The nanobody reviewed here covered a patch of helix and adjoining loop on a UspA domain-containing protein from Rhodobacterales. The surface was largely hydrophobic, with acidic side chains set among the nonpolar ones.

Target sequence: MFKHIMIPVDLRLPDPVPKALKLAIKFARTDGARLTLVNVYGEQASDAPGGKAAEEMVAVLAREIGAGLGNPVDGIAIYSVDIAAEVDSILAKTAEEIEADLVVVGSHAPRLLDYIFSSHGGYLVRHSKASVFVVR

Starting nanobody: QVQLQESGGGLVQPGGSLRLSCAASGTTSPPLVMGWYRQAPGKERELVASITIYGITNYAESVEGRFTISRDNVKNTLYLQMNSLKPEDTAMYYCRDKLRDSWGQGTQVTVSS

All structures and binding outcomes described here were computed, not measured. Residues are numbered sequentially along each chain, without an antibody numbering scheme. At each step a script made substitutions in the parent sequence, meaning the best design so far, and the variant replaced it only if it ranked higher.

## Step 1: binder positions 53 and 55

Phenylalanine in place of Ile53 with tyrosine in place of Gly55, compared with the parent sequence, was predicted to reduce affinity. In the binder's CDR2, Ile53 had only grazed target Leu13 and Pro14, and Gly55 target Val17. The variant could not be placed reliably, and those faint contacts did not reveal which ring was responsible.

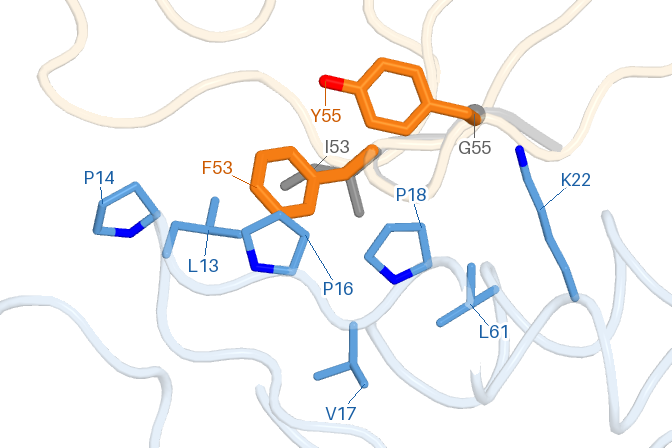
Phenylalanine in place of binder Ile53 and tyrosine in place of Gly55 near target Leu13, Pro14 and Val17, with old side chains gray, new ones orange and target residues blue. Each close-up shows one of several predicted models, with close polar atoms joined by dashes; the text goes by what most predictions agree on, which may be fewer bonds.

## Step 2: binder position 54

If the binder took on phenylalanine in place of Tyr54, its engagement with the target was expected to be severely impaired. This CDR2 tyrosine had nestled against target Leu13, Pro18, Leu21 and Leu61 while hydrogen bonding to the backbone of Asp10. Phenylalanine lacks only the hydroxyl, yet gave no dependable model of the complex, suggesting that this polar tip anchored the ring.

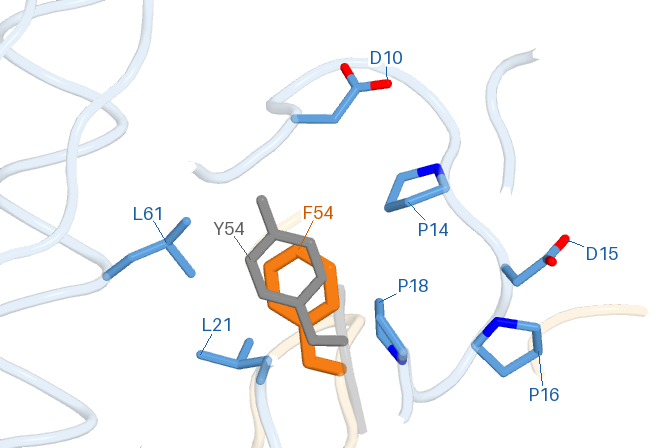
Phenylalanine in place of binder Tyr54, with target Asp10, Pro18, Leu21 and Leu61.

## Step 3: binder positions 50 and 55

There was reason to expect that aspartate in place of Ser50, with tyrosine in place of Gly55, made binding much weaker. Ser50 in CDR2 had hydrogen bonded to target Glu64, which an aspartate would probably repel. The variant's placement was uncertain, and the tyrosine, introduced near target Val17, may also have contributed.

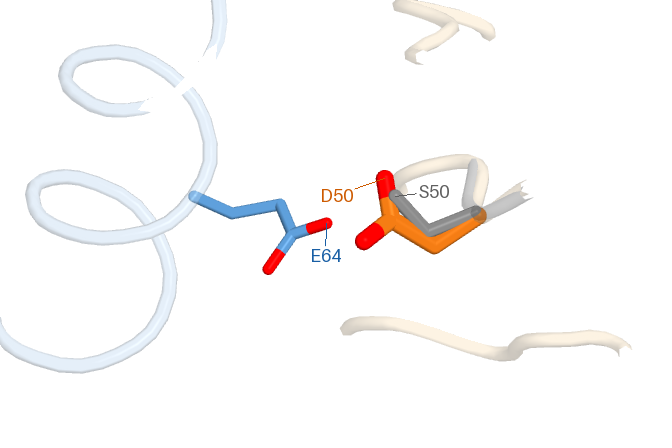
Aspartate in place of binder Ser50 beside target Glu64, overlaid on the parent's pose.

## Step 4: binder position 54

Methionine in place of Tyr54 produced far looser predicted binding than the parent sequence, and no well-defined complex. Methionine suits leucine-rich surroundings, but it offers neither a flat ring nor a hydrogen bond donor for the backbone of target Asp10. Hydrophobicity alone seemed insufficient here.

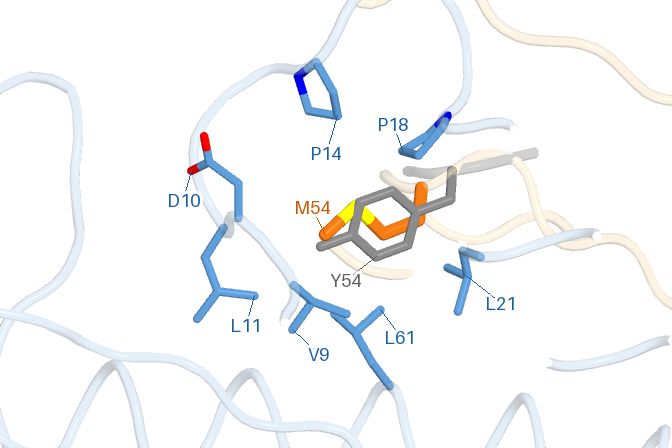
Methionine in place of binder Tyr54, with target Asp10, Pro18, Leu21 and Leu61.

## Step 5: binder positions 50 and 54

Valine in place of Ser50 with glycine in place of Tyr54 was predicted to lower affinity. Valine cannot hydrogen bond to target Glu64, and glycine leaves nothing to fill the space by target Pro18, Leu21 and Leu61. With the binding mode unresolved, the contacts did not explain why this drop was smaller than for the gentler Tyr54 substitutions.

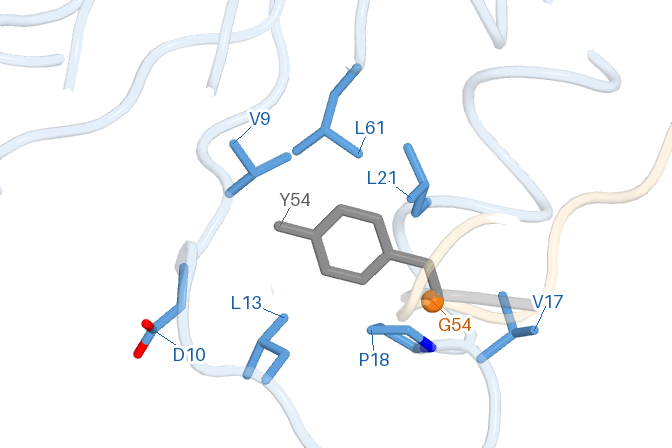
Glycine in place of binder Tyr54 near target Asp10, Pro18, Leu21 and Leu61, overlaid on the parent's pose.

## Step 6: binder position 56

With glutamate in place of Ile56, the binder's engagement was expected to suffer badly. This CDR2 isoleucine had rested against target Ile25, a purely nonpolar pairing. No trustworthy arrangement emerged for the variant, plausibly because a carboxylate gives up that packing and is costly to shield from water.

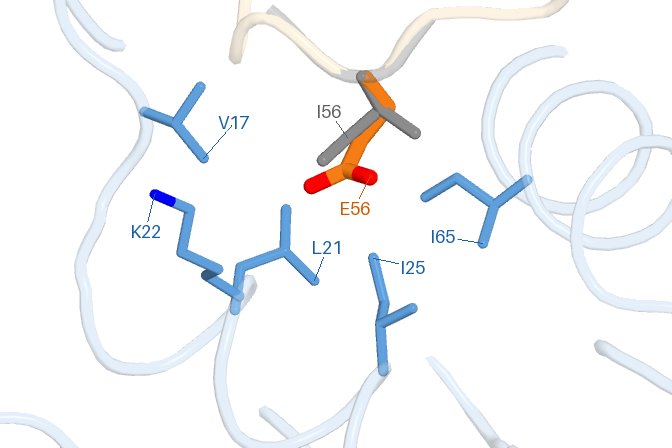
Glutamate in place of binder Ile56 near target Leu21, Lys22 and Ile25, overlaid on the parent's pose.

## Step 7: binder positions 53 and 58

There were grounds to expect much weaker binding from methionine in place of Ile53 with aspartate in place of Asn58. The binder's Asn58, in CDR2, had hydrogen bonded to the side chain of target Glu64 and the backbone of Glu64 and Gly68. Aspartate swaps a donor for a negative charge, a likely clash, although its effect was not separated from the methionine's. The variant's position remained unclear.

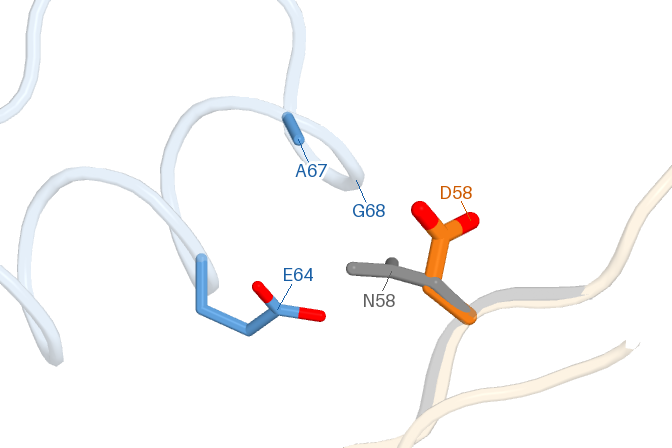
Aspartate in place of binder Asn58 near target Glu64, Ala67 and Gly68, overlaid on the parent's pose.

## Step 8: binder position 55

Isoleucine in place of Gly55 gave far looser computed binding. The glycine had hardly met target Val17, and the variant yielded no credible new contacts, so the interface offered little explanation. A side chain branched next to the backbone may have strained the CDR2 turn.

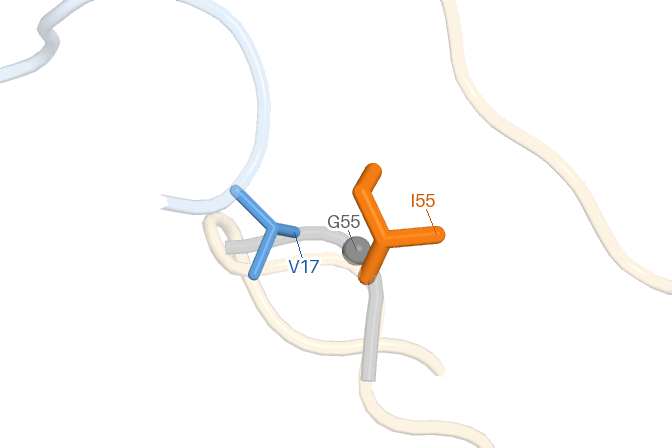
Isoleucine in place of binder Gly55, beside target Val17.

## Step 9: binder positions 53 and 98

Valine in place of Ile53 with phenylalanine in place of Lys98 was predicted to reduce affinity sharply, leaving the binder's orientation in doubt. Lys98 in CDR3 had formed a salt bridge with target Glu64, which phenylalanine cannot make. That seemed a likelier cause than trimming the peripheral Ile53, though neither substitution was tested alone.

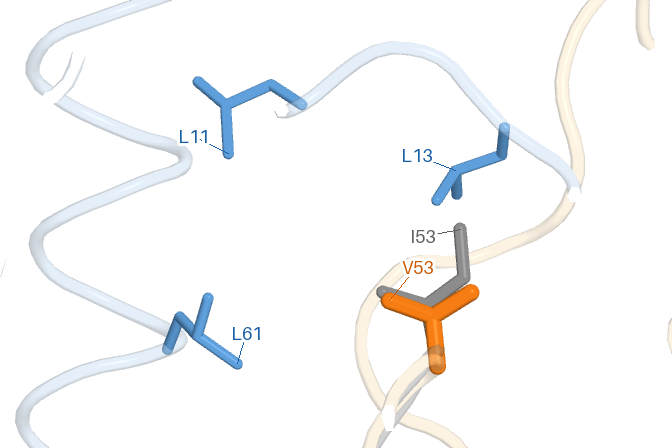
Valine in place of binder Ile53, with target Leu11, Leu13 and Leu61.

## Step 10: binder position 33

If the binder took on asparagine in place of Val33, its engagement was expected to be greatly impaired. This CDR1 valine had lain against target Val60 and Glu64. Asparagine might in principle hydrogen bond to the glutamate, but no convincing complex formed, suggesting that the position needed nonpolar packing.

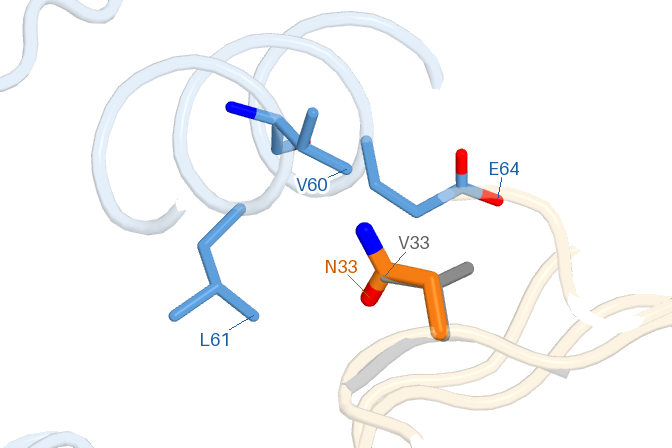
Asparagine in place of binder Val33 near target Val60, Leu61 and Glu64, overlaid on the parent's pose.

## Step 11: binder position 50

There was reason to expect that asparagine in place of Ser50 made binding far weaker. Like serine, asparagine can donate a hydrogen bond to target Glu64, yet the variant found no reliable seat. The site probably required serine's small size and short reach as well as its polarity.

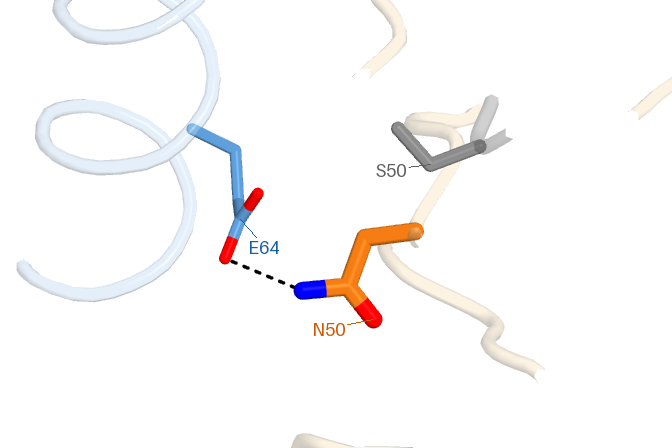
Asparagine in place of binder Ser50, beside target Glu64.

## Step 12: binder positions 54 and 58

Leucine in place of Tyr54 with serine in place of Asn58 produced much looser predicted binding and an uncertain structure. Leucine cannot hydrogen bond to the backbone of target Asp10, and serine may be too short to span target Glu64 and Gly68. The earlier Tyr54 results suggested that losing the tyrosine could have been enough.

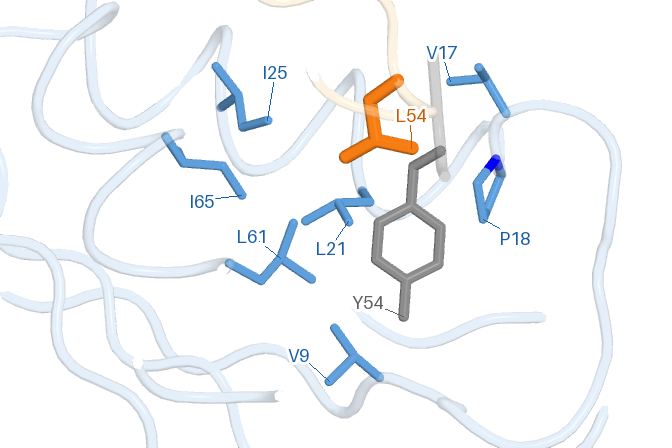
Leucine in place of binder Tyr54, with target Pro18, Leu21 and Leu61.

## Step 13: binder positions 50 and 98

Threonine in place of Ser50 with tyrosine in place of Lys98 was predicted to cut affinity steeply. Both original residues had engaged target Glu64. Each replacement carries a hydroxyl, but threonine adds bulk and tyrosine lacks the charge for a salt bridge. Without a dependable model, either could have been the cause.

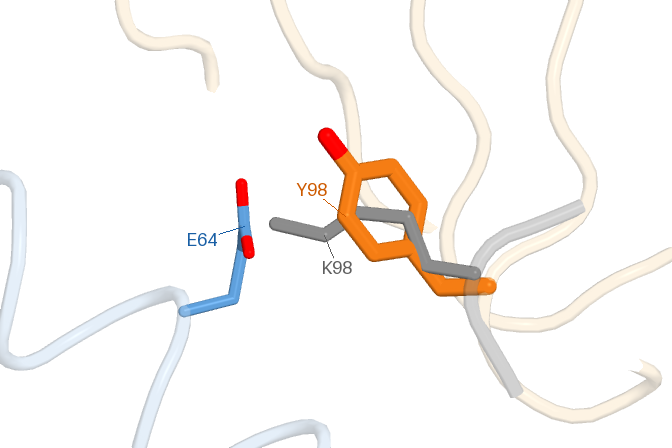
Tyrosine in place of binder Lys98 beside target Glu64, overlaid on the parent's pose.

## Step 14: binder positions 52 and 58

With lysine in place of Thr52 and glutamine in place of Asn58, engagement was expected to be heavily impaired. Thr52 in CDR2 had fitted against target Leu61 and Glu64. Although lysine complements glutamate in charge and glutamine retains an amide, no clear binding mode appeared. One or both may have been too long for this close-fitting region.

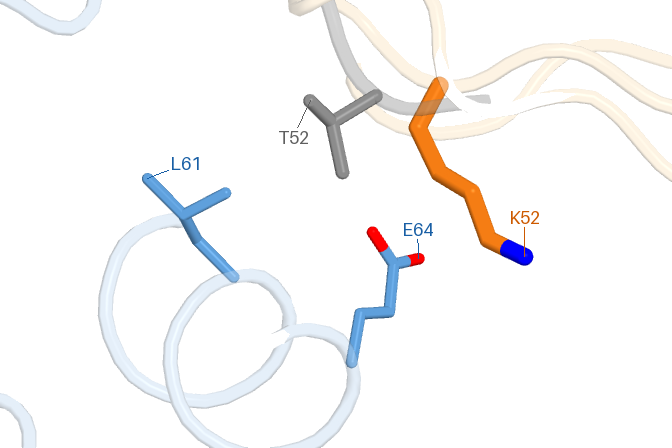
Lysine in place of binder Thr52, with target Leu61 and Glu64.

## Step 15: binder position 55

There was reason to expect that glutamate in place of Gly55 made binding stronger. Where glycine had only brushed target Val17, glutamate packed against it, and binder Leu99 gained contact with target Met57. The position therefore had room for a side chain, and glutamate, unbranched near the backbone, may have suited the turn better than isoleucine. This variant became the parent sequence.

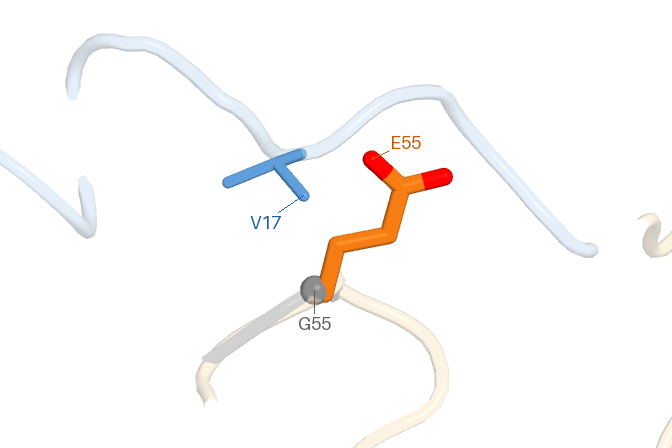
Glutamate in place of binder Gly55, beside target Val17.

## Step 16: binder positions 55 and 99

Phenylalanine in place of Glu55 with isoleucine in place of Leu99 gave far looser modelled binding than the new parent sequence. Glu55 had contacted target Val17, while Leu99 in CDR3 had lain across target Glu56, Met57 and Val60. The variant could not be positioned with confidence. The ring's bulk or isoleucine's different branching may have spoiled the fit, and neither was kept.

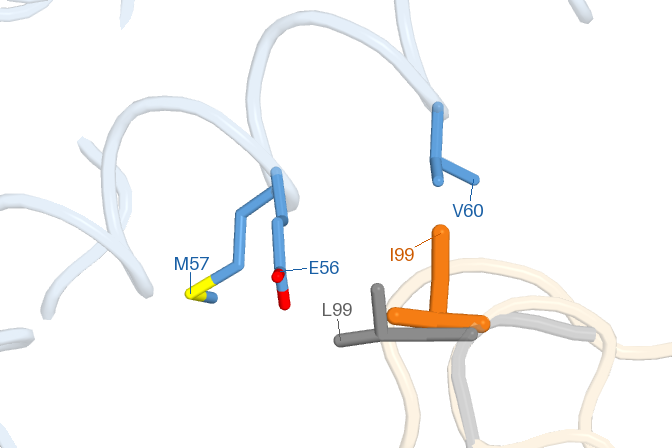
Isoleucine in place of binder Leu99 near target Glu56, Met57 and Val60, overlaid on the parent's pose.

## Step 17: binder positions 29 and 32

Tyrosine in place of Ser29 with methionine in place of Leu32 was predicted to enhance affinity. In CDR1, Ser29 had made no lasting contact, whereas the tyrosine lay against target Leu11, Pro49 and Met57 and hydrogen bonded to the Leu11 backbone. Methionine kept the leucine's contacts with target Met57 and Leu61 and added Val60. The pair probably helped by covering more nonpolar surface, though their shares were unknown. Both were carried forward.

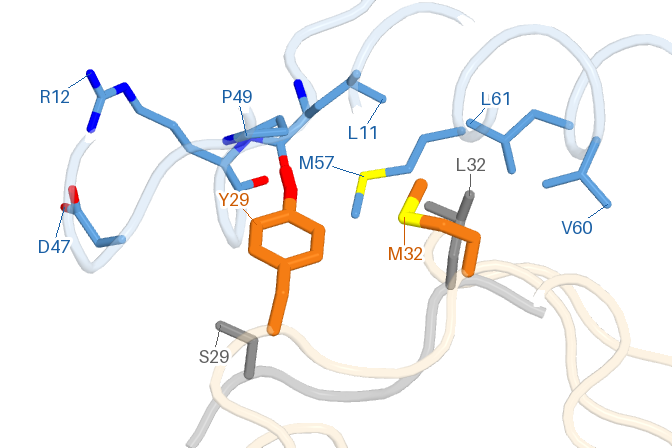
Tyrosine in place of binder Ser29 and methionine in place of Leu32, with target Leu11, Pro49, Met57, Val60 and Leu61.

## Step 18: binder positions 55 and 100

If the binder took on glycine in place of Glu55 and aspartate in place of Arg100, its engagement was expected to be enhanced. Restoring glycine gave up the packing on target Val17, and neither residue at CDR3 position 100 touched the target consistently. Elsewhere, binder Tyr29 gained contact with target Ala48, and binder Ile53 with target Pro14. The substituted residues' own contacts did not explain the gain, which may have been indirect. Both substitutions were kept.

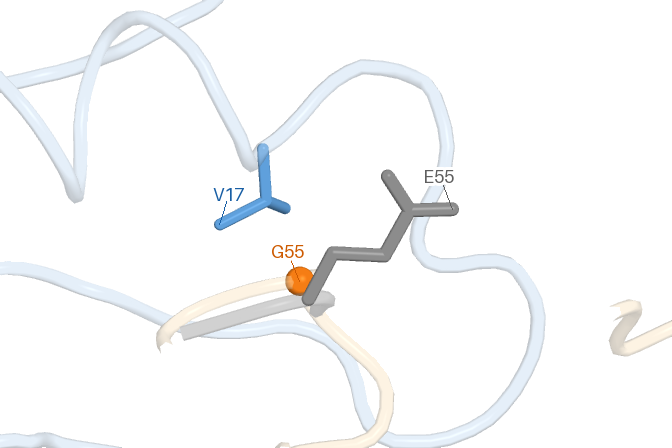
Glycine in place of binder Glu55, beside target Val17.

## The resulting design and what the predictions favor

The best design came from step 18 and differed from the start by Tyr29, Met32 and Asp100. It was predicted to bind far better than the starting nanobody, with a confidently modelled interface.

Final nanobody: QVQLQESGGGLVQPGGSLRLSCAASGTTYPPMVMGWYRQAPGKERELVASITIYGITNYAESVEGRFTISRDNVKNTLYLQMNSLKPEDTAMYYCRDKLDDSWGQGTQVTVSS

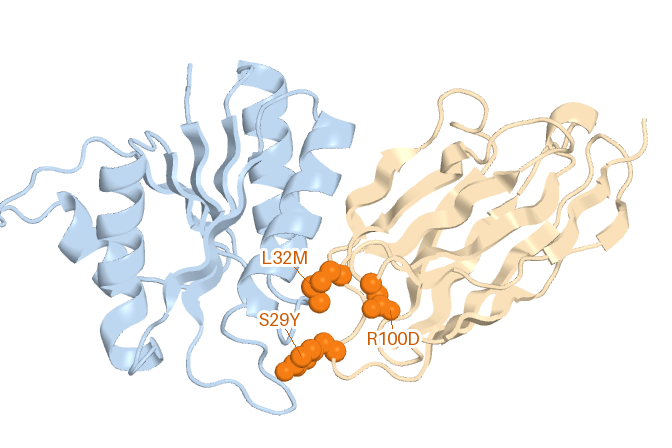
The whole final complex, with the target pale blue, the binder pale orange and the side chains that differ from the start as orange spheres.

The predictions favored tyrosine at binder position 54, whose ring finally lay against target Val9, Pro14, Leu21 and Leu61 while it hydrogen bonded to the Asp10 backbone. Around target Glu64 they favored compact polar residues and a positive charge: binder Ser50, Thr52, Asn58 and Lys98. Of these, only Ser50 was changed alone.

Nonpolar side chains carried much of the rest, with binder Met32, Val33 and Leu99 covering the target helix around Met57, Val60 and Leu61, and binder Ile56 meeting target Ile25. Binder Tyr29, introduced together with Met32, extended the interface. In the final model it hydrogen bonded to the backbone of target Ala45 instead of Leu11, and lay against Asp47, Ala48, Pro49 and Met57. Binder position 55 accepted glycine or glutamate, but every variant with isoleucine or an aromatic ring there ranked lower.

The predictions argued against replacing binder Tyr54, even with phenylalanine, against polar substitutions at binder Val33 and Ile56, and against enlarging binder Ser50. More tentatively, they disfavored acidic or longer side chains facing target Glu64, and the loss of the lysine that paired with it.